User: What surface does this nanobody cover on its target, a putative XRE-family transcriptional regulator from Desulfovibrionaceae?

Target: MNDLQTAFGDHLRFLRKAKNMTQEKLAEKSGLSVQYLGDVERGKANPTIAILEKIGSALEVSLVELFDIEDFQAHSDDLRQFVQEYVIRADSESIRRLYGIIRIISS

Starting binder: EVQLVESGGGLVQAGGSLRLSCAASGFTSSNYGTYWYRQAPGKEREWVAAIFSGGLIYYADSVKGRFTISRDNSKNTVYLQMNSLKPEDTAVYYCNVEEFLGDYGDEDYWGQGTQVTVSS

A model of the two together, with the target as the first chain:
């Protein structure tokens, strides 16, 4: 699971790519620099509501659609793979926390 | 640099199934998005499905419930399972990867495409 800025960035990329837009074109239509728009999509910027309205207008989507992020549509095999890779790479403290959570939800 | 190889296309009758594969190599970042696009003769290329390294998945309305995108990280391969195929799904299907490189901007890679033909 991504943090909010990363998840929003991915969602924004999806919306842009779904409309066959380059970062350059979206930046132009939004009145933003290409570098700044790229930083938003990479999860490195925290845009204001005013900037989000410009982006939404350029994409022809509402602010509601800009934040309609659905991460639960992943196929179960992808979710299993994600959990497996987390377990492989996690340190001992993270594993202990995960174990505790699993005990709670499986009791 | 990222290289992409699509496979799994072919001829199938309406109602049938195909699974497309996009095998990728050469990533320099763990942060990327993988997209499937398709292009029918005489039409603009259209987006079909997306899966991001962070786990988000999206589908075009025209394929929701019929197509499933998934990823096998051990093989660096993204799959598109296409069920209940219709003649209007006939197109060249392209794999596209956008690698998120941070301060260097983003890199955009395309495969050569694989033909899917659905006969009535």
């Amino acid at each position: 699971m991504n943090d909010l800025q990363t998840a929003f960035g991915d969602h924004l990329r999806f919306l842009r790519k779904a409309k066959n837009m380059t970062q350059e074109k979206l930046a132009e239509k939004s009145g933003l620099s290409v570098q700044y728009l790229g930083d938003v999509e990479r999860g490195k910027a925290n845009p204001t509501i005013a900037i989000l309205e410009k982006i939404g207008s350029a994409l022809e989507v509402s602010l509601v659609e800009l934040f309609d992020i659905e991460d639960f549509q992943a196929h179960s095999d992808d979710l299993r793979q994600f959990v497996q890779e987390y377990v492989i790479r996690a340190d001992s403290e993270s594993i202990r926390r995960l174990y505790g959570i699993i005990r709670i939800i499986s009791s | 640099e990222v290289q992409l190889v699509e496979s799994g296309g072919g001829l199938v009758q309406a109602g049938g199934s195909l699974r497309l594969s996009c095998a990728a190599s050469g990533f320099t970042s763990s942060n990327y998005g993988t997209y499937w696009y398709r292009q029918a003769p005489g039409k603009e290329r259209e987006w079909v499905a997306a899966i991001f390294s962070g786990g988000l998945i999206y589908y075009a309305d025209s394929v929701k419930g019929r197509f499933t995108i998934s990823r096998d990280n051990s093989k660096n391969t993204v799959y598109l399972q296409m069920n209940s195929l219709k003649p209007e799904d006939t197109a060249v299907y392209y794999c596209n990867v956008e690698e998120f490189l941070g301060d260097y901007g983003d890199e955009d890679y395309w495969g050569q495409g694989t033909q899917v033909t659905v006969s009535s």

Expert: It covers a mostly helical surface where a hydrophobic patch adjoins several positive charges. Binder Trp47, Phe52 and Tyr58 gather around target Phe14, while acidic residues in CDR3, the third binding loop, pair with target Arg13, Arg16, Lys17, Arg42 and Lys44. Numbering runs sequentially along each chain, without an antibody scheme. Every structure and outcome here is computed; none is measured.

User: Call the best design so far the template, and build each design on it. Would D108P loosen its grip?

Expert: Yes, the predicted grip loosens. Binder Asp108 in CDR3 forms a salt bridge with target Lys17. Proline removes the charge and restricts the backbone. Either could matter, but the variant cannot be placed reliably on the target. The template stays.

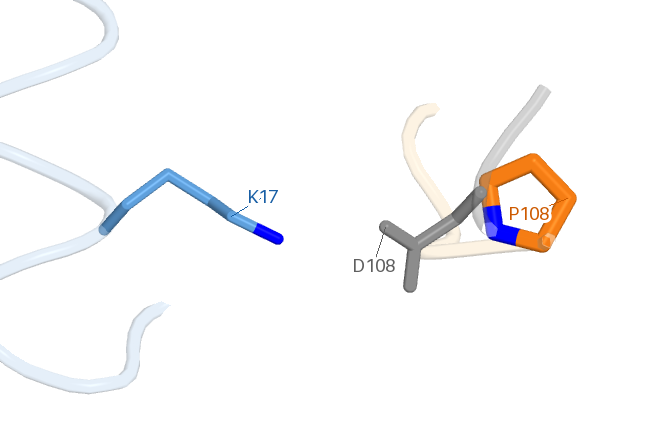
D108P laid onto the earlier pose beside target Lys17, with the old side chain gray, the new one orange and the target blue. Only one of the repeated predictions is pictured each time, with dashes for its possible hydrogen bonds; the text goes by what most predictions agree on, which may be fewer bonds.

User: Does F52V retain, exceed or fall short of the template's binding?

Expert: It roughly retains it, by prediction. In CDR2, binder Phe52 rests against target Asp10, Arg13 and Phe14, whereas valine reaches only Asp10. The pose shifts, and binder Leu56 leaves target Ala7 and Ile69. These contacts seem dispensable, but without a gain the edit is dropped.

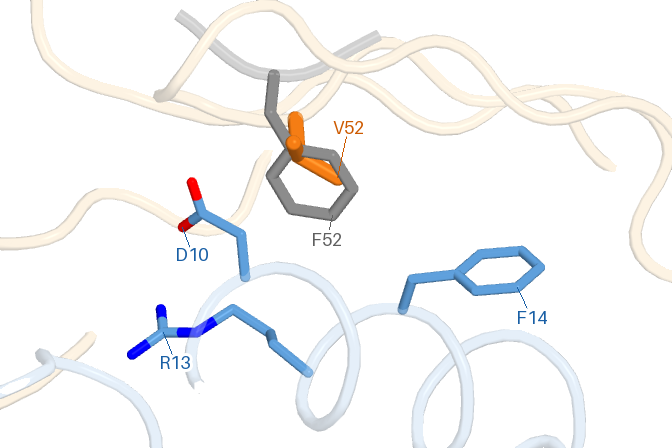
F52V beside target Asp10, Arg13 and Phe14.

User: Frankly, is F52I bad news for binding?

Expert: No, the prediction is about neutral. Isoleucine also keeps only target Asp10, while binder Ala50 meets target Phe14 and binder Ser53 hydrogen-bonds to that aspartate. Binder Arg45 and Leu56 lose contacts. Both replacements suggest that position 52 can do without a ring, though the template keeps phenylalanine.

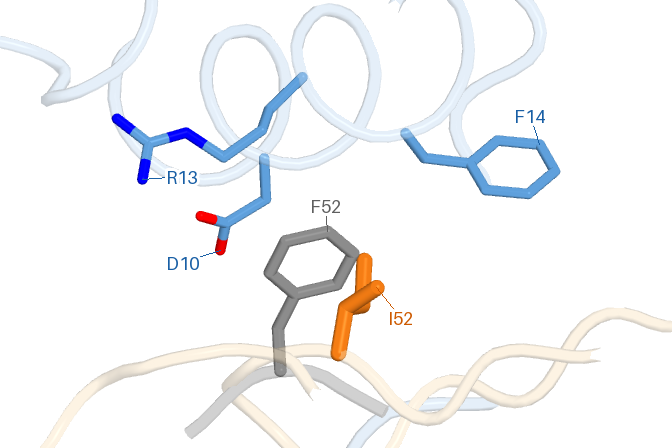
F52I beside target Asp10, Arg13 and Phe14.

User: What happens to affinity with I57Q?

Expert: Predicted affinity holds about steady. Binder Ile57 in CDR2 lies against target Gln73, while glutamine only grazes target Asp71. The original contact probably contributes little, and the template is unchanged.

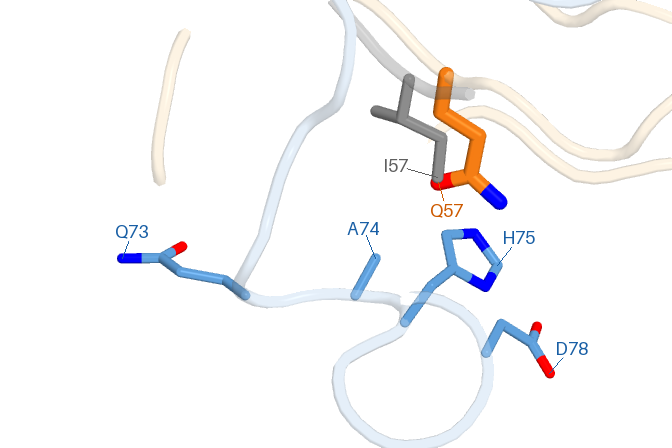
I57Q with target Gln73, Ala74, His75 and Asp78.

User: Does I57Q/Y58H/E98Y improve the fit at the interface?

Expert: No, predicted binding worsens greatly, and the design is set aside. Binder Tyr58 in CDR2 hydrogen-bonds to target His11 and sits against it and target Phe14. Binder Glu98 in CDR3 pairs with target Arg13 and Arg16. No dependable pose emerges for the variant. Since I57Q alone is tolerated, the smaller ring at 58 and lost charge at 98 are likely suspects, though their effects cannot be separated.

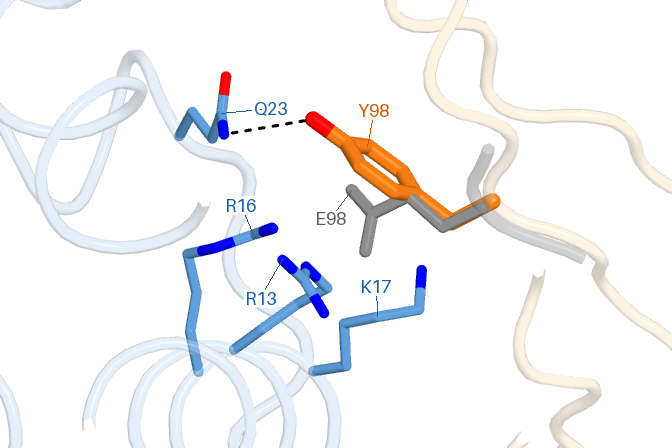
E98Y with target Arg13, Arg16, Lys17 and Gln23.

User: Does the nanobody bind better with G54K/L56D/I57K?

Expert: No, it is predicted to bind worse, so the template stands. In CDR2, binder Gly54 skims target Asn2, binder Leu56 contacts target Ala7, Ile69 and Asp71, and binder Ile57 meets target Gln73. Aspartate at 56 may suit those nonpolar and acidic neighbours poorly, but three new charges and an uncertain pose leave the cause open.

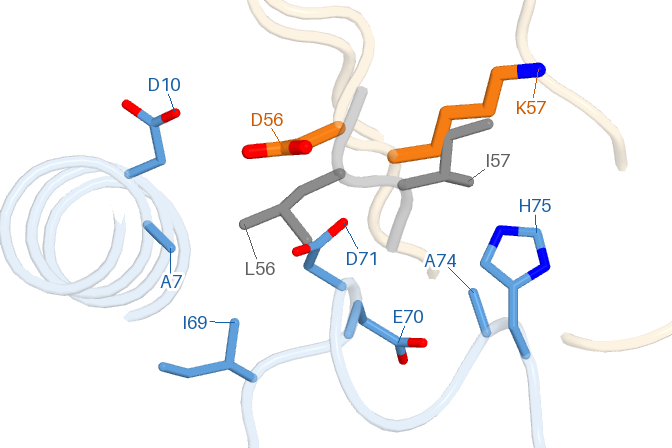
L56D and I57K with target residues including Ala7, Ile69, Glu70 and Asp71.

User: Would a Y59F variant lose grip on the target?

Expert: No, its modelled grip stays about the same. Neither ring makes lasting contact with the target from this CDR2 position, which may explain why the hydroxyl matters little. The template keeps tyrosine.

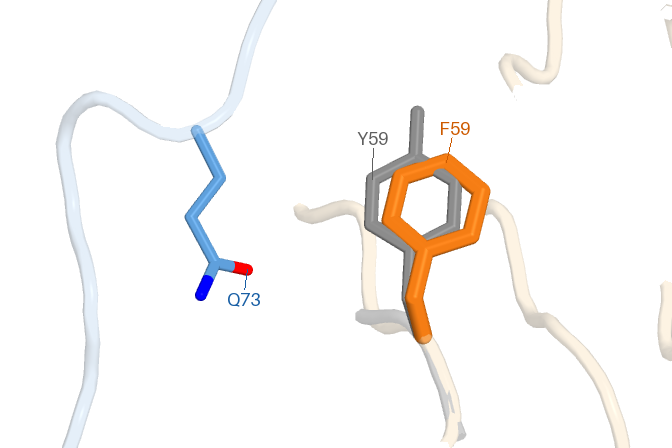
Y59F with target Gln73.

User: Does Y58L match, exceed or fall short of the template?

Expert: It falls far short in predicted binding and is dropped. Leucine cannot make tyrosine's hydrogen bond to target His11 or offer a flat ring to target His11 and Phe14. Its own placement is uncertain, but hydrophobicity alone appears insufficient here.

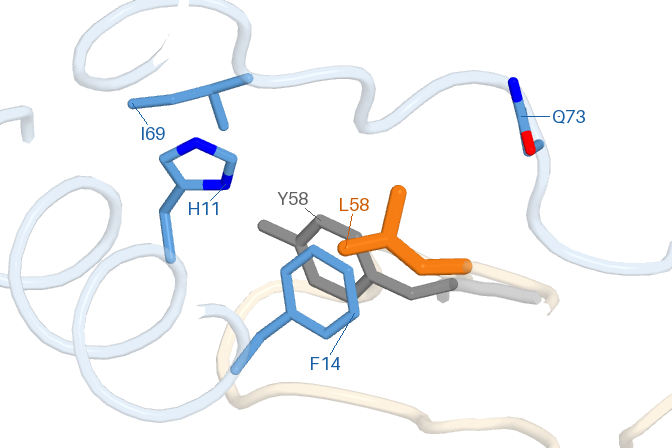
Y58L laid onto the earlier pose, with target His11, Phe14, Ile69 and Gln73.

User: Is Y32D bad news for binding?

Expert: No, good news: predicted binding rises, and this becomes the template. Binder Tyr32 in CDR1 has no stable partner, and aspartate lands near target Asp10, normally an unfavourable pairing. However, the pose shifts: binder Asp106 adds packing and a backbone hydrogen bond with target Gln23, while binder Phe100 leaves target Arg13. The gain may come from that rearrangement, as the local contact does not explain it.

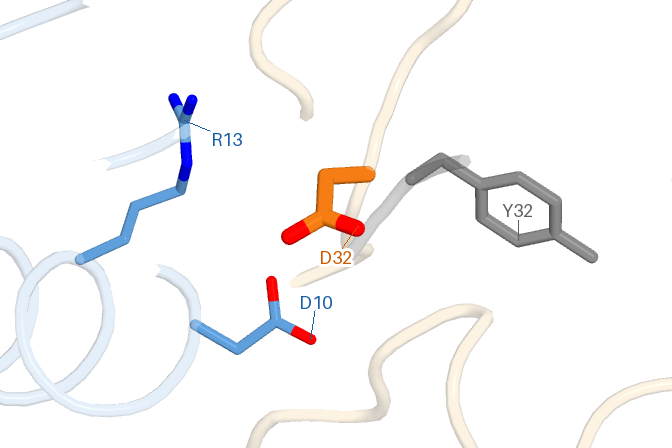
Y32D beside target Asp10 and Arg13.

User: What does G55V do to affinity?

Expert: Computed affinity falls, so glycine stays. Neither residue at this CDR2 position engages the target consistently, leaving contacts no help as an explanation. Glycine may permit a loop shape that branched valine resists.

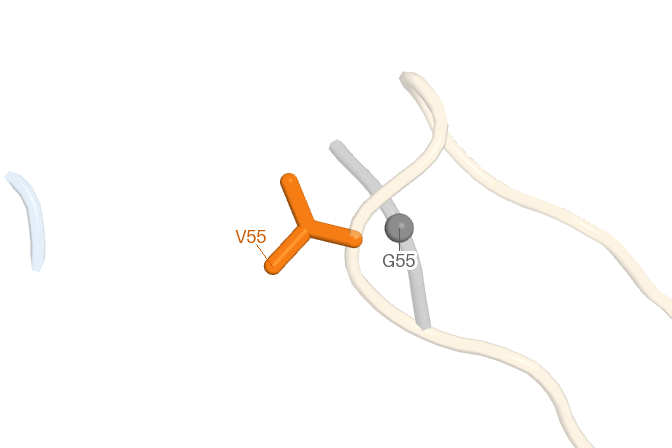
G55V, with no target residue close enough to draw.

User: Does Y58F improve complementarity?

Expert: No, predicted binding worsens, and tyrosine stays. In this template, binder Tyr58 touches target His11, Phe14 and Glu70. Phenylalanine keeps the ring but lacks the hydroxyl for bonding to target His11, and yields no trustworthy pose. Together with Y58L, this suggests that both ring and hydroxyl count.

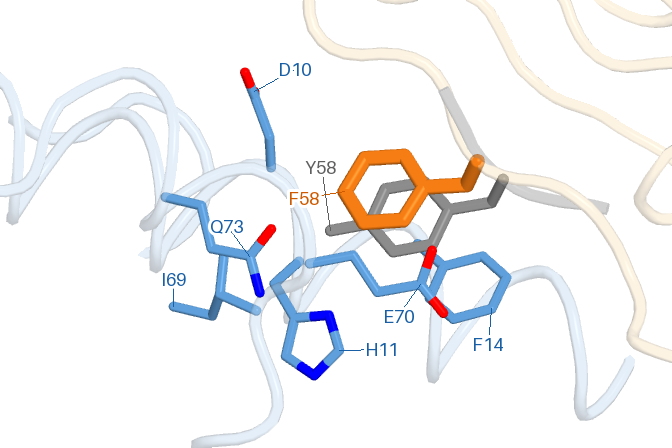
Y58F with target residues including His11, Phe14 and Glu70.

User: Does the nanobody bind better with Y35F?

Expert: Yes, it is predicted to, and the edit joins the template. Binder Tyr35 in CDR1 leans on target Lys17, while phenylalanine also reaches target Arg13 and Phe14. Binder Ile57 regains target Gln73. Here, losing a hydroxyl may let the ring settle among an aromatic neighbour and the carbon stems of two basic side chains.

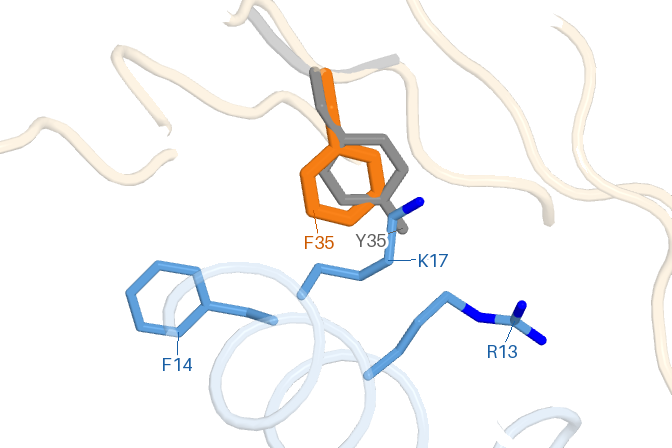
Y35F with target Arg13, Phe14 and Lys17.

User: Would G105P loosen the binder's grip?

Expert: No, the predicted grip tightens, making this the template. Binder Gly105 in CDR3 only brushes target Gln23 and Val34, whereas proline nestles against target Glu24 and Val34. Target Arg42 gains a salt bridge from binder Asp32 and a backbone hydrogen bond from binder Glu98, and binder Tyr104 meets target Gln35. In exchange, binder Phe35 loses target Phe14 and binder Glu98 its bridge to target Arg13. Proline plausibly helps by adding surface and stiffening the loop.

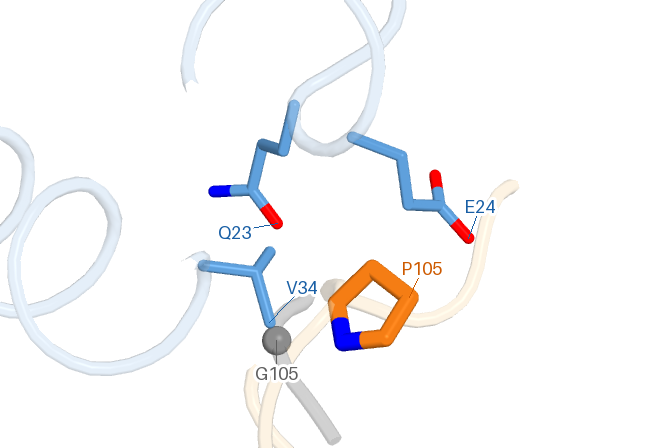
G105P with target Gln23, Glu24 and Val34.

User: Does T28K retain, exceed or fall short of that binding?

Expert: It is expected to roughly retain it. Neither threonine nor lysine finds a lasting target partner from this CDR1 position, and the template does not change.

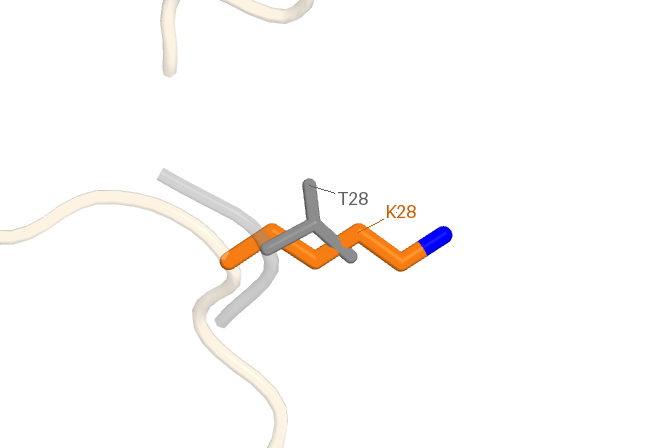
T28K, with no target residue near enough to show.

User: Plainly, is I57Y/Y58P/P105F bad news?

Expert: Yes, predicted binding suffers badly, and the design is discarded. Binder position 57 loses its faint touch on target Glu70. Proline at 58 keeps target Phe14 but loses target His11, and phenylalanine at 105 keeps target Val34 but loses target Glu24. Binder Glu98 and Asp106 regain salt bridges to target Arg13, apparently without compensating. Losing binder Tyr58 fits the earlier setbacks, though no edit is isolated here.

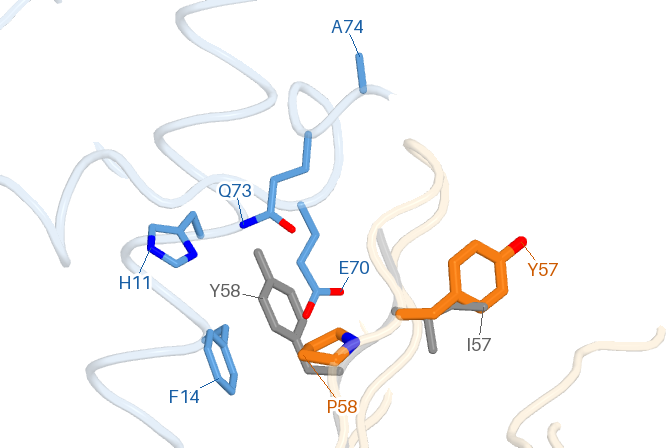
Y58P and I57Y with target residues including His11, Phe14 and Glu70.

User: What happens to affinity with T28K/G33A/E107I?

Expert: Predicted affinity rises, and all three edits enter the template. Binder positions 28 in CDR1 and 107 in CDR3 have no persistent target contact before or after. In CDR1, alanine at 33 just reaches target Arg13, where glycine has no partner. Binder Asp106 regains its bridge to that arginine, while binder Leu56 loses target Ala7. T28K alone is about neutral, so the other edits or the combination may subtly adjust the loops.

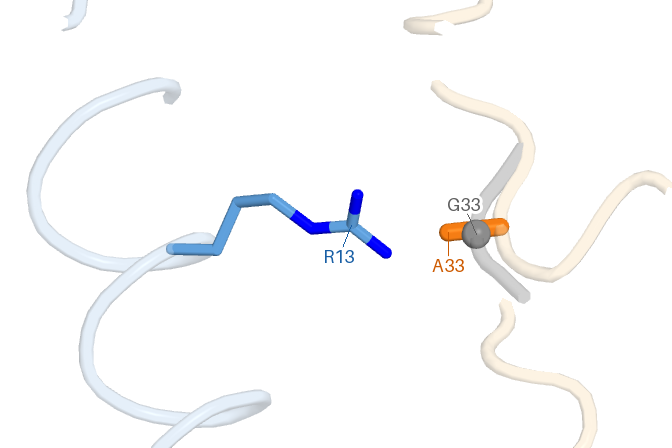
G33A beside target Arg13.

User: Which design is best overall?

Expert: The one carrying T28K/Y32D/G33A/Y35F/G105P/E107I. It is predicted to bind far better than the starting nanobody, with a confidently modelled interface.

Final binder: EVQLVESGGGLVQAGGSLRLSCAASGFKSSNDATFWYRQAPGKEREWVAAIFSGGLIYYADSVKGRFTISRDNSKNTVYLQMNSLKPEDTAVYYCNVEEFLGDYPDIDYWGQGTQVTVSS

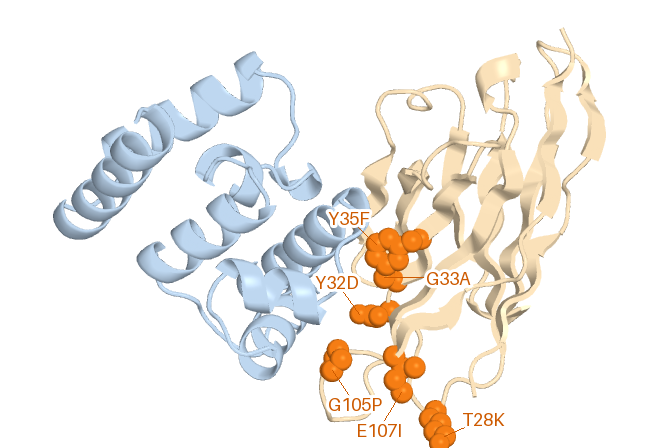
The whole final complex, with the target pale blue, the binder pale orange and side chains that differ from the start as orange spheres.

User: What does this target want from a binder?

Expert: The predictions favor aromatic side chains along the target helix bearing His11, Phe14 and Lys17. The clearest case is binder Tyr58, offering both a ring and a hydrogen bond. Binder Trp47 covers target Phe14 and Ala18, and phenylalanine does better than tyrosine at binder position 35, beside target Lys17.

They also favor acids facing the basic patch. In the final model, binder Asp32 and Asp106 pair with target Arg13 and Arg42, binder Glu98 with target Arg13, Arg16 and Lys17, and binder Asp108 with that same lysine. Nearby, binder Pro105 fits against target Glu24 and Val34, while binder Tyr104 lies along the target helix from Val34 to Arg42, hydrogen-bonding to its Gly38 backbone and Asp39. The roles of binder Trp47 and Tyr104 rest on modelled contacts alone.

There is some latitude in the binder: valine or isoleucine at 52, glutamine at 57 and phenylalanine at 59 change little. The predictions argue against replacing Tyr58, putting proline at 108 or valine at 55, and introducing the charged combination G54K/L56D/I57K into CDR2.